A nanobody against a DUF3168 domain-containing protein, mutation by mutation

The target is a DUF3168 domain-containing protein from Alphaproteobacteria, and the sequence used may be only one domain of it: MTLAASWELQKAIHASLVGNASLSSLVSGRVFDRPPQDAAFPFVTLGDTEVEPDGAGSDGAAIHRLALSVWSRARGRREVKEIMSAIDEALQDVSLALTGHVLVNLQLERASVSYASDAEALRGRLVFRAYTEPTS

The binder is a nanobody of 120 residues, and this is the parent at the outset: QVQLQESGGGSVQAGGSLRLSCVASGSVSSINFMDWYRQAPGKQRELVAGISSKGITFYGDFVKGRFTISRDNAKNTVYLQMDSLKPEDTAVYYCAARIYTVTLTEITYWGHGTQVTVSS

The two are predicted to dock like this:
Amino acid sequence: MTLAASWELQKAIHASLVGNASLSSLVSGRVFDRPPQDAAFPFVTLGDTEVEPDGAGSDGAAIHRLALSVWSRARGRREVKEIMSAIDEALQDVSLALTGHVLVNLQLERASVSYASDAEALRGRLVFRAYTEPTS
Amino acid sequence: QVQLQESGGGSVQAGGSLRLSCVASGSVSSINFMDWYRQAPGKQRELVAGISSKGITFYGDFVKGRFTISRDNAKNTVYLQMDSLKPEDTAVYYCAARIYTVTLTEITYWGHGTQVTVSS
Repeated sequence: MTLAASWELQKAIHASLVGNASLSSLVSGRVFDRPPQDAAFPFVTLGDTEVEPDGAGSDGAAIHRLALSVWSRARGRREVKEIMSAIDEALQDVSLALTGHVLVNLQLERASVSYASDAEALRGRLVFRAYTEPTS
Repeated sequence: QVQLQESGGGSVQAGGSLRLSCVASGSVSSINFMDWYRQAPGKQRELVAGISSKGITFYGDFVKGRFTISRDNAKNTVYLQMDSLKPEDTAVYYCAARIYTVTLTEITYWGHGTQVTVSS
């Protein structure tokens, strides 16, 4: 039960981001688990997930940390920061339907921008913390 | 499987207008986005406009309000109204349909392309 929420949460986050007007306008709807080899910039990827049981909560409750990355080849940091802001806004008050689970809380935990030389691109990384509980 | 059929290309004088159409058939209920791309000789294919199944629109920076994408869901058709055409808009225009699979991978289906030529 604890780990089952992880995929449901990833699917729900993806649907919410693809369905968000501001974000889709900035990335042309490009939000991937695994990007195509020649993906056009800019785009967003759903990255690593860490899941742990919440010992203080109900059975099957879980704390998730989800990394999202923004990839930009613009010359400056304006584009990557605008996209990061749109992601934060898209997820801040979202109500997500999770099969078999309830999303209790979803908050941005940290964000950073760096240059990824191997990709020749700027990378904006956001880590969100989520708390889920199974439905009875 | 999705099949795409473009129409409406042709030749026009600078400052003129054209309307492109793209009709989708097959598994059309699965389509998340329909887009127009263009490619001029020796250049990379670039996004012109796109529209989501929910009506969210987006445009390439070069469009600057000259083109409008729209959708008729009953006909599974996407339109590109191109106004104030410039010789720089000369290219083959491709319709694309993008589907996100249940595993969150993206599949793109392409039309055959339609030529747009803008004379000065």

Both chains are numbered sequentially from their first residue, so the nanobody positions do not follow an antibody numbering scheme. Structures and binding changes alike are computed, from predicted interfaces, and nothing here has been measured.

The site on the target combines a helical stretch (W7, Q10, H14, V18, G19, A21, S25), a loop (S28, G29) and a strand (V31, F32, D33). Much of it is greasy or small, with polar spots at Q10, H14 and the serines, and an acid at D33.

All three CDRs of the binder reach it. In CDR1, the binder's F33 sits on the target's V18 and G29. In CDR2, I56 lies against G19 and A21, and F58 against S25 and S28. CDR3 does the most. Its R98 side chain hydrogen-bonds to the backbone of S28. Y100 covers H14, V18, V31 and F32, and its side chain also hydrogen-bonds to the backbone of G29 and V31. L104 nestles among W7, Q10 and H14 while its own backbone pairs with the backbone of D33. E106 rests against F32.

The first candidate joins a CDR2 mutation to a CDR3 one. Binding verdict, I56F/Y100N in the binder: predicted to be worsened. At 56, phenylalanine keeps the target's G19 and A21 and adds N20. At 100, asparagine keeps only H14, losing V18, V31, F32 and both hydrogen bonds to the target backbone. The binder's L104 picks up K11. Asparagine is small and polar, so it probably covers this greasy patch poorly, but the two mutations come together and neither can be blamed alone. The parent is unchanged.

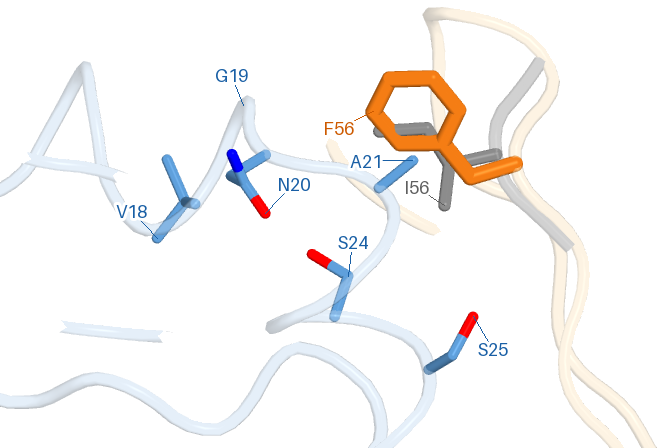
The I56F mutation in close-up, with the old side chain in gray, the new one in orange and the target's V18, G19, N20, A21, S24 and S25 in blue. In every panel, a dashed line is a polar contact in that particular model; the text follows the consensus of the predictions, so the two can differ.

Next come two CDR3 threonines on either side of L104. So here's the deal with the T103E/T105R variant: it is predicted to bind the target better. In the parent, T103 only grazes the target's W7 and D33, and T105 has no lasting contact. The new E103 grazes the same two residues, while R105 ends up near the target's R34, which is also positively charged. That proximity would normally count against a design, so the listed contacts don't explain the gain, nor do they say which mutation matters. Both are carried forward, and the parent now has E103 and R105.

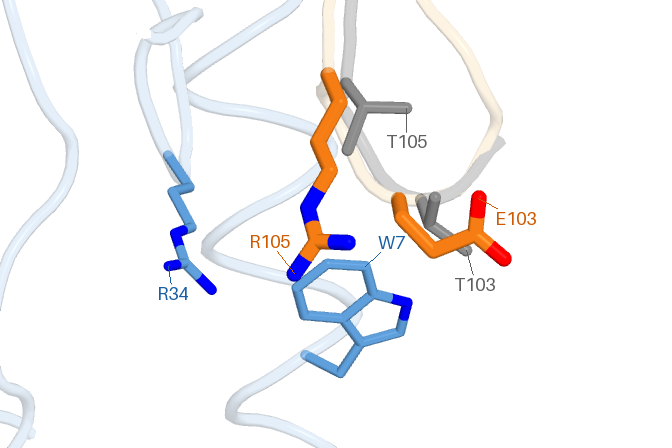
The T103E/T105R mutations in close-up, with the target's W7 and R34.

E106, near the end of CDR3, is the next position to change. The E106G variant of this binder is, by prediction, a weaker binder than the parent. Glutamate at 106 lies against the target's F32, and glycine barely meets that ring. Having no side chain, glycine probably leaves part of F32 uncovered. The parent keeps E106.

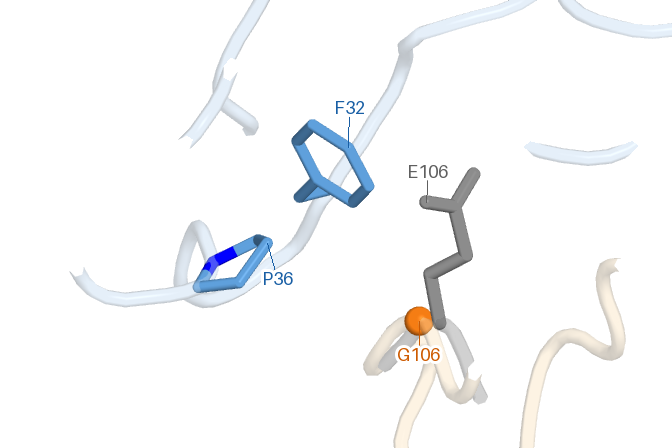
The E106G mutation in close-up, with the target's F32 and P36.

This candidate swaps an aromatic residue in CDR2 for a small polar one. Summary line: F58N and predicted binding to the target. Direction: sharply downward. The parent's F58 packs against the target's S25 and S28. N58 still touches S28, and its side chain gains a hydrogen bond to the backbone of S25. Nearby, the binder's F33 reaches S28, I56 reaches S25, and R98 gains a hydrogen bond to S28. On the other side of the ledger, L104 loses its backbone pairing with D33. The likely reason for the drop is that asparagine lacks the broad aromatic surface of phenylalanine, which the new polar contacts don't replace. F58 stays.

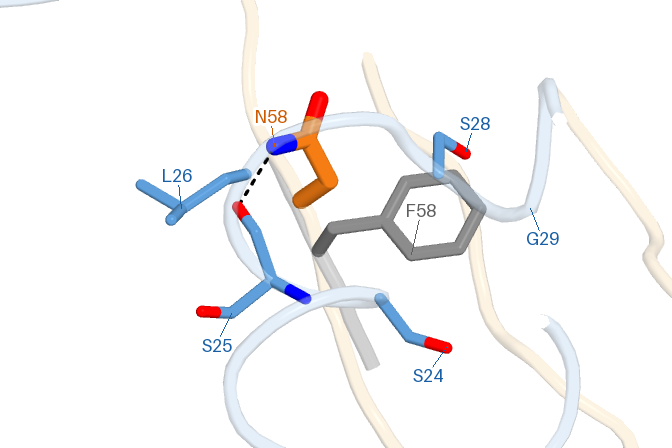
The F58N mutation in close-up, with the target's S24, S25, L26, S28 and G29.

Position 56 in CDR2 comes up again, this time by itself. The binder with I56Q is predicted to underperform the parent. Isoleucine touches the target's G19 and A21, whereas glutamine holds on to A21 only. Glutamine is about as large as isoleucine but polar, so a plausible reading is that it gains little from resting on an alanine. The parent keeps I56.

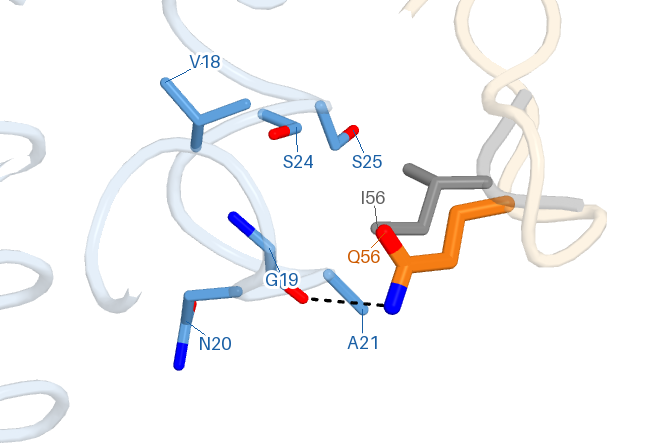
The I56Q mutation in close-up, with the target's V18, G19, N20, A21, S24 and S25.

At the centre of CDR3, one aromatic residue replaces another. Binding verdict, Y100W in the binder: predicted to be much worsened. Tryptophan still packs on the target's H14 and V18, but it loses V31 and F32, along with the hydrogen bonds to the backbone of G29 and V31. The binder's F33 also comes away from V18. Tryptophan is bulkier and has no hydroxyl group, so it probably can't stand in for a tyrosine that does both jobs here. Y100 remains in the parent.

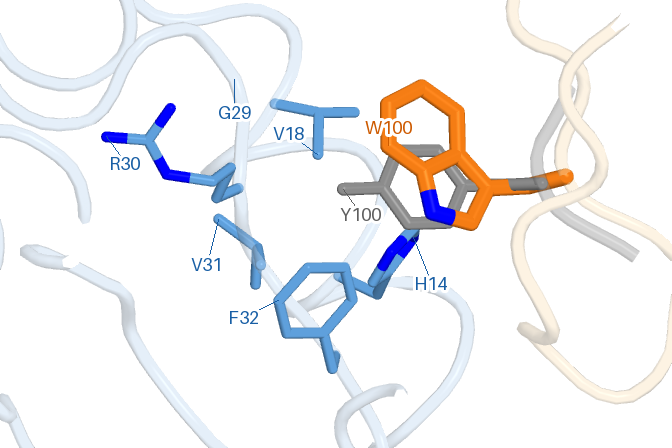
The Y100W mutation in close-up, with the target's H14, V18, G29, R30, V31 and F32.

The next candidate strips the side chain from CDR3 position 104. So here's the deal with the L104G variant: it is predicted to bind the target far worse. The parent's leucine packs on W7, Q10 and H14 of the target, and its backbone pairs with D33. For the glycine version the prediction doesn't settle on a trustworthy arrangement, so there are no new contacts to compare. A fair inference is that position 104 needs some side chain to offer the target. L104 stays.

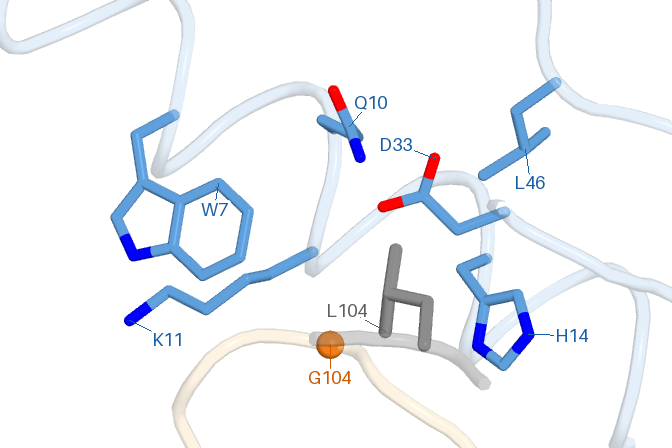
The L104G mutation in close-up, with the target's W7, Q10, K11, H14, D33 and L46.

Two CDR3 positions change together here, 100 and 106. The Y100N/E106F variant of this binder is predicted to be a far weaker binder than the parent. In the parent, Y100 covers H14, V18, V31 and F32 and hydrogen-bonds to the target's backbone at G29 and V31, while E106 leans on F32. With both replaced, no reliable placement emerges, and the new contacts can't be read. Losing tyrosine's large aromatic side chain is a likely contributor, but the pair leaves the effect of phenylalanine at 106 unknown. Neither mutation is kept.

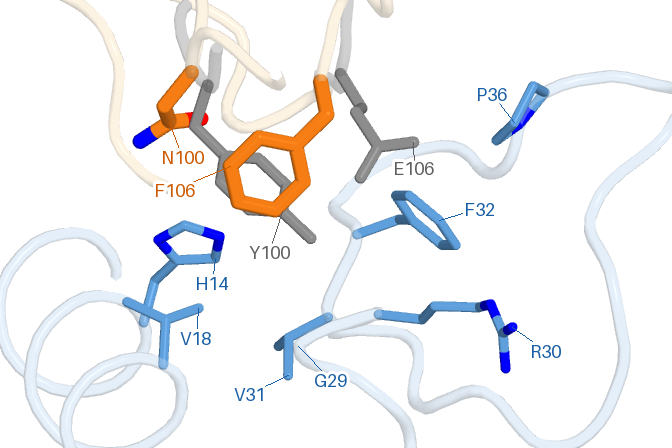
The Y100N/E106F mutations in close-up, with the target's H14, V18, G29, R30, V31, F32 and P36.

This candidate pairs a CDR1 mutation with one in CDR3. Summary line: F33E/V102A and predicted binding to the target. Direction: steeply downward. The parent's F33 packs on the target's V18 and G29, and V102 merely brushes W7. No dependable pose comes out for the double variant. Glutamate puts a negative charge where a greasy ring used to meet a valine, which may well be costly, though the contribution of V102A can't be separated. F33 and V102 stay in the parent.

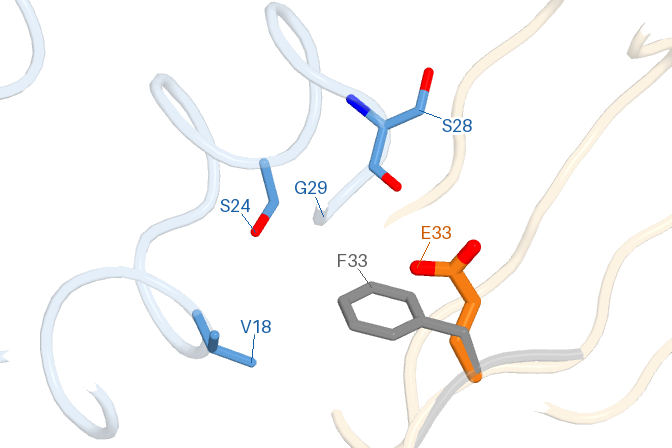
The F33E mutation, laid onto the pose of the earlier design, with the target's V18, S24, S28 and G29.

Here a CDR2 mutation and a CDR3 mutation arrive together. The binder with F58G/L104Y is predicted to underperform the parent by a wide margin. F58 normally lies on the target's S25 and S28, and L104 on W7, Q10 and H14, with its backbone paired to D33. The modelled complex is too uncertain to show what replaces those contacts. Glycine at 58 removes an entire aromatic side chain, a probable loss, but whether tyrosine at 104 helps or hurts stays open. The parent is unchanged.

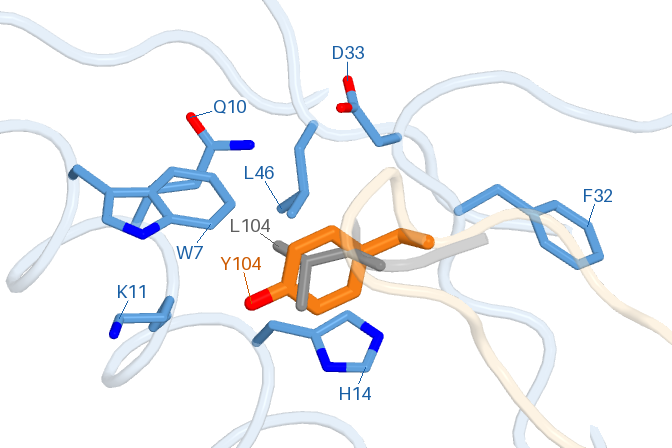
The L104Y mutation in close-up, with the target's W7, Q10, K11, H14, F32, D33 and L46.

Two neighbouring greasy positions of CDR3 are trimmed in this one. Binding verdict, V102A/L104V in the binder: predicted to be greatly worsened. Alanine at 102 skims the target's W7 just as valine did. Valine at 104 gives up W7 and Q10, keeps H14, and now packs on D33, with the backbone pairing to D33 intact. The modest change in contacts doesn't account for so large a predicted drop, and the two mutations can't be told apart. The parent keeps V102 and L104.

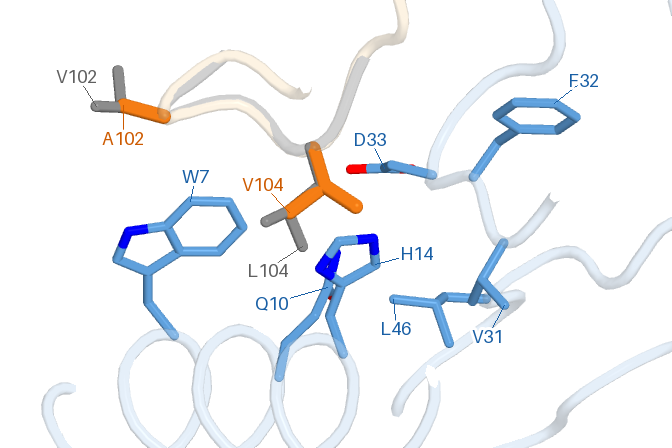
The V102A/L104V mutations in close-up, with the target's W7, Q10, H14, V31, F32, D33 and L46.

CDR2 position 56 now receives a charged residue. So here's the deal with the I56K variant: it is predicted to bind the target much worse. Isoleucine sits on the target's G19 and A21. With lysine in its place the predicted complex is no longer well defined, and no contacts can be assigned to it. Placing a positive charge against these small, uncharged residues is a likely problem, in line with the milder loss predicted for uncharged but polar glutamine. I56 stays.

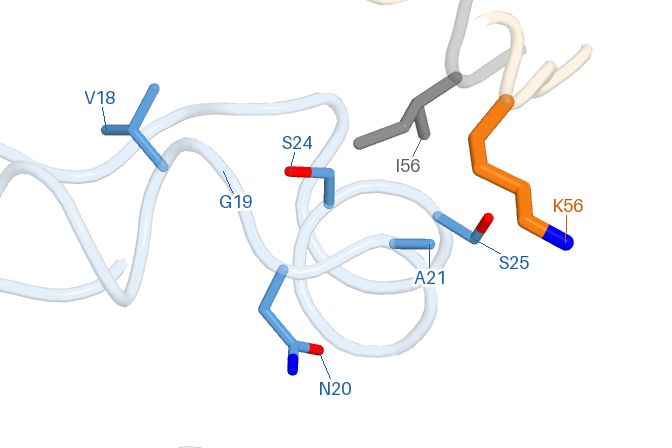
The I56K mutation in close-up, with the target's V18, G19, N20, A21, S24 and S25.

CDR3 position 104 changes from a greasy residue to a small polar one. The L104S variant of this binder is predicted to be a stronger binder than the parent. Serine lets go of the target's W7 and Q10, stays packed on H14, and adds a hydrogen bond to H14 and packing on D33. The backbone pairing with D33 survives. The inference is that a small polar side chain suits the polar H14 and D33 better than leucine's greasy bulk does. L104S is carried forward, so the parent now has E103, S104 and R105.

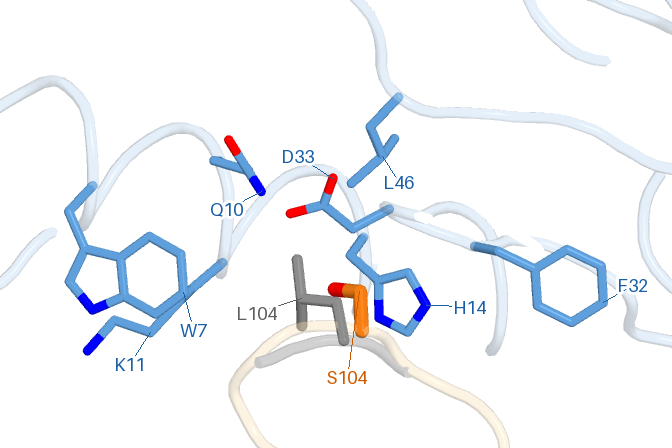
The L104S mutation in close-up, with the target's W7, Q10, K11, H14, F32, D33 and L46.

The following candidate keeps position 104 polar but makes it larger. Summary line: S104N and predicted binding to the target. Direction: downward. Asparagine retains the hydrogen bond to the target's H14, the packing on H14 and D33, and the backbone pairing with D33. It even adds a hydrogen bond to Q10 and packing on L46. By contacts alone this looks like an improvement, so they don't explain the predicted loss; perhaps the extra size carries a cost they don't show. S104 stays.

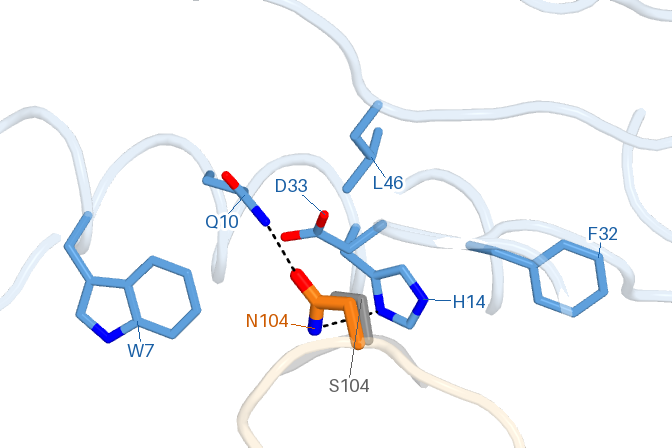
The S104N mutation in close-up, with the target's W7, Q10, H14, F32, D33 and L46.

At position 100 of CDR3, the change removes just a hydroxyl group. The binder with Y100F is predicted to underperform the parent heavily. The parent's tyrosine packs on H14, V18, V31 and F32 of the target, and its side chain hydrogen-bonds to the backbone of G29 and V31. The phenylalanine version yields no pose worth interpreting. Since phenylalanine keeps the aromatic ring but can't make those hydrogen bonds, the hydroxyl itself is probably important. Y100 stays.

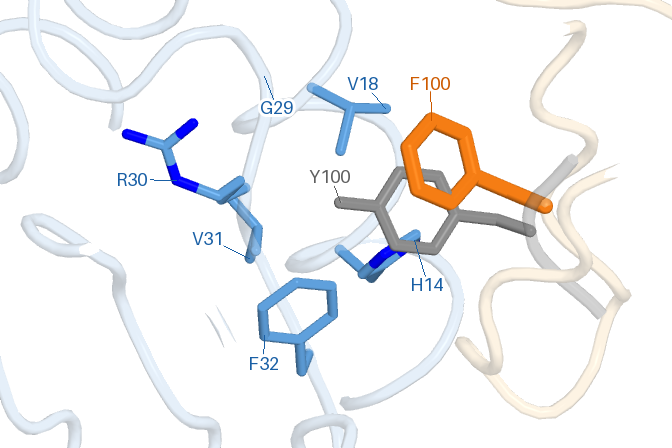
The Y100F mutation in close-up, with the target's H14, V18, G29, R30, V31 and F32.

R98, at the start of the CDR3 contacts, is exchanged for the other common positively charged residue. Binding verdict, R98K in the binder: predicted to be badly worsened. Arginine's side chain hydrogen-bonds to the backbone of the target's S28. For lysine, the predicted arrangement is too unsure to say whether any such bond forms. Both residues carry the same charge, so charge alone is probably not what this position supplies. R98 stays in the parent.

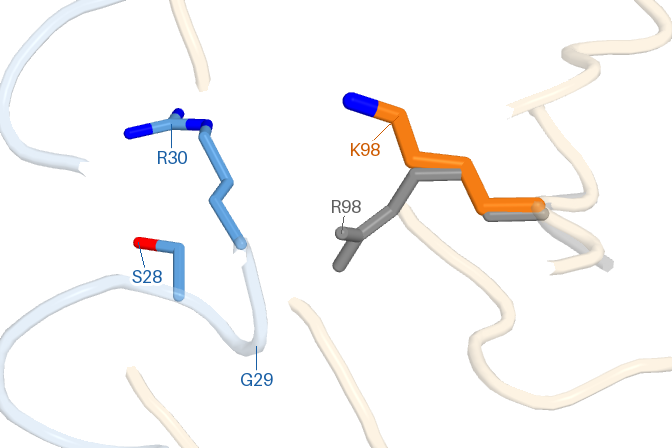
The R98K mutation, laid onto the pose of the earlier design, with the target's S28, G29 and R30.

Another CDR3 pair changes 102 and reverses the charge at 103. So here's the deal with the V102T/E103K variant: it is predicted to bind the target far worse. Threonine at 102 skims the target's W7 and K11 as valine does. Lysine at 103 packs on W7, a fuller contact than glutamate's light touch on W7 and D33. The contacts therefore give no clear reason for the drop, and the pair doesn't show which mutation is responsible. The parent keeps V102 and E103.

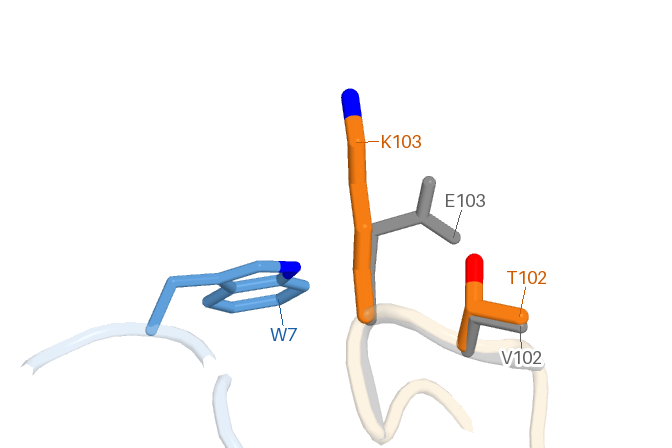
The V102T/E103K mutations in close-up, with the target's W7.

The best design overall is therefore the parent carrying T103E, T105R and L104S, with a predicted gain over the original nanobody that is large. Its modelled interface is held with moderate confidence: QVQLQESGGGSVQAGGSLRLSCVASGSVSSINFMDWYRQAPGKQRELVAGISSKGITFYGDFVKGRFTISRDNAKNTVYLQMDSLKPEDTAVYYCAARIYTVESREITYWGHGTQVTVSS

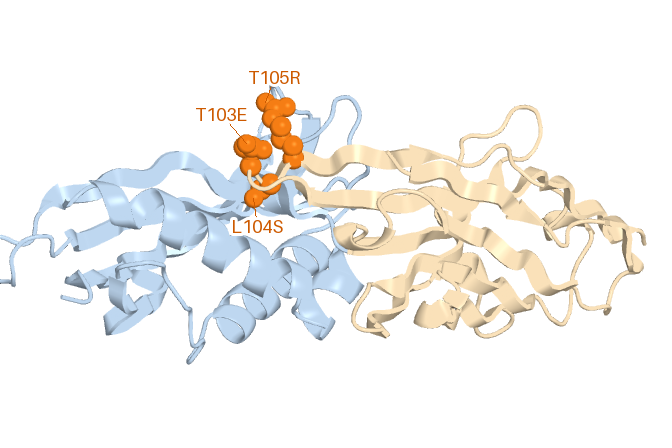
The whole final complex, with the target in pale blue, the binder in pale orange, and the side chains that differ from the start shown as orange spheres.

What the predictions favor for this target is a binder whose CDR3 carries most of the interface, with a few greasy contacts from CDR1 and CDR2. Position 100 wants tyrosine: an aromatic ring for H14, V18, V31 and F32, plus a hydroxyl for the backbone of G29 and V31. Phenylalanine and tryptophan each fare far worse alone, and asparagine appears only in losing pairs. Position 98 wants arginine to reach the backbone of S28, and lysine is a poor substitute.

Position 104, facing H14 and D33, favors a small polar side chain. Serine is predicted to beat leucine, glycine is far worse than leucine, and asparagine falls short of serine despite making more contacts. Valine and tyrosine were tried only alongside other mutations, so their own effects are unsettled. At 106, glutamate is preferred to glycine against F32, while phenylalanine remains untested by itself.

In CDR2, position 56 favors greasy isoleucine beside G19 and A21. Glutamine weakens the predicted binding and lysine does so severely, while phenylalanine was only seen together with Y100N. Position 58 favors phenylalanine near S25 and S28: asparagine is far worse, and glycine sits in a losing pair. In CDR1, phenylalanine at 33 suits V18 and G29, and the one pair that puts a negative charge there does badly.

Glutamate at 103 and arginine at 105 are predicted to help as a pair, for reasons the contacts don't reveal. Position 102 is unresolved, because both of its replacements came with other changes. The things to avoid are charge or polarity against the small helical residues near A21, loss of the aromatic residues at 58 and 100, and the assumption that more contacts must mean a stronger predicted interaction.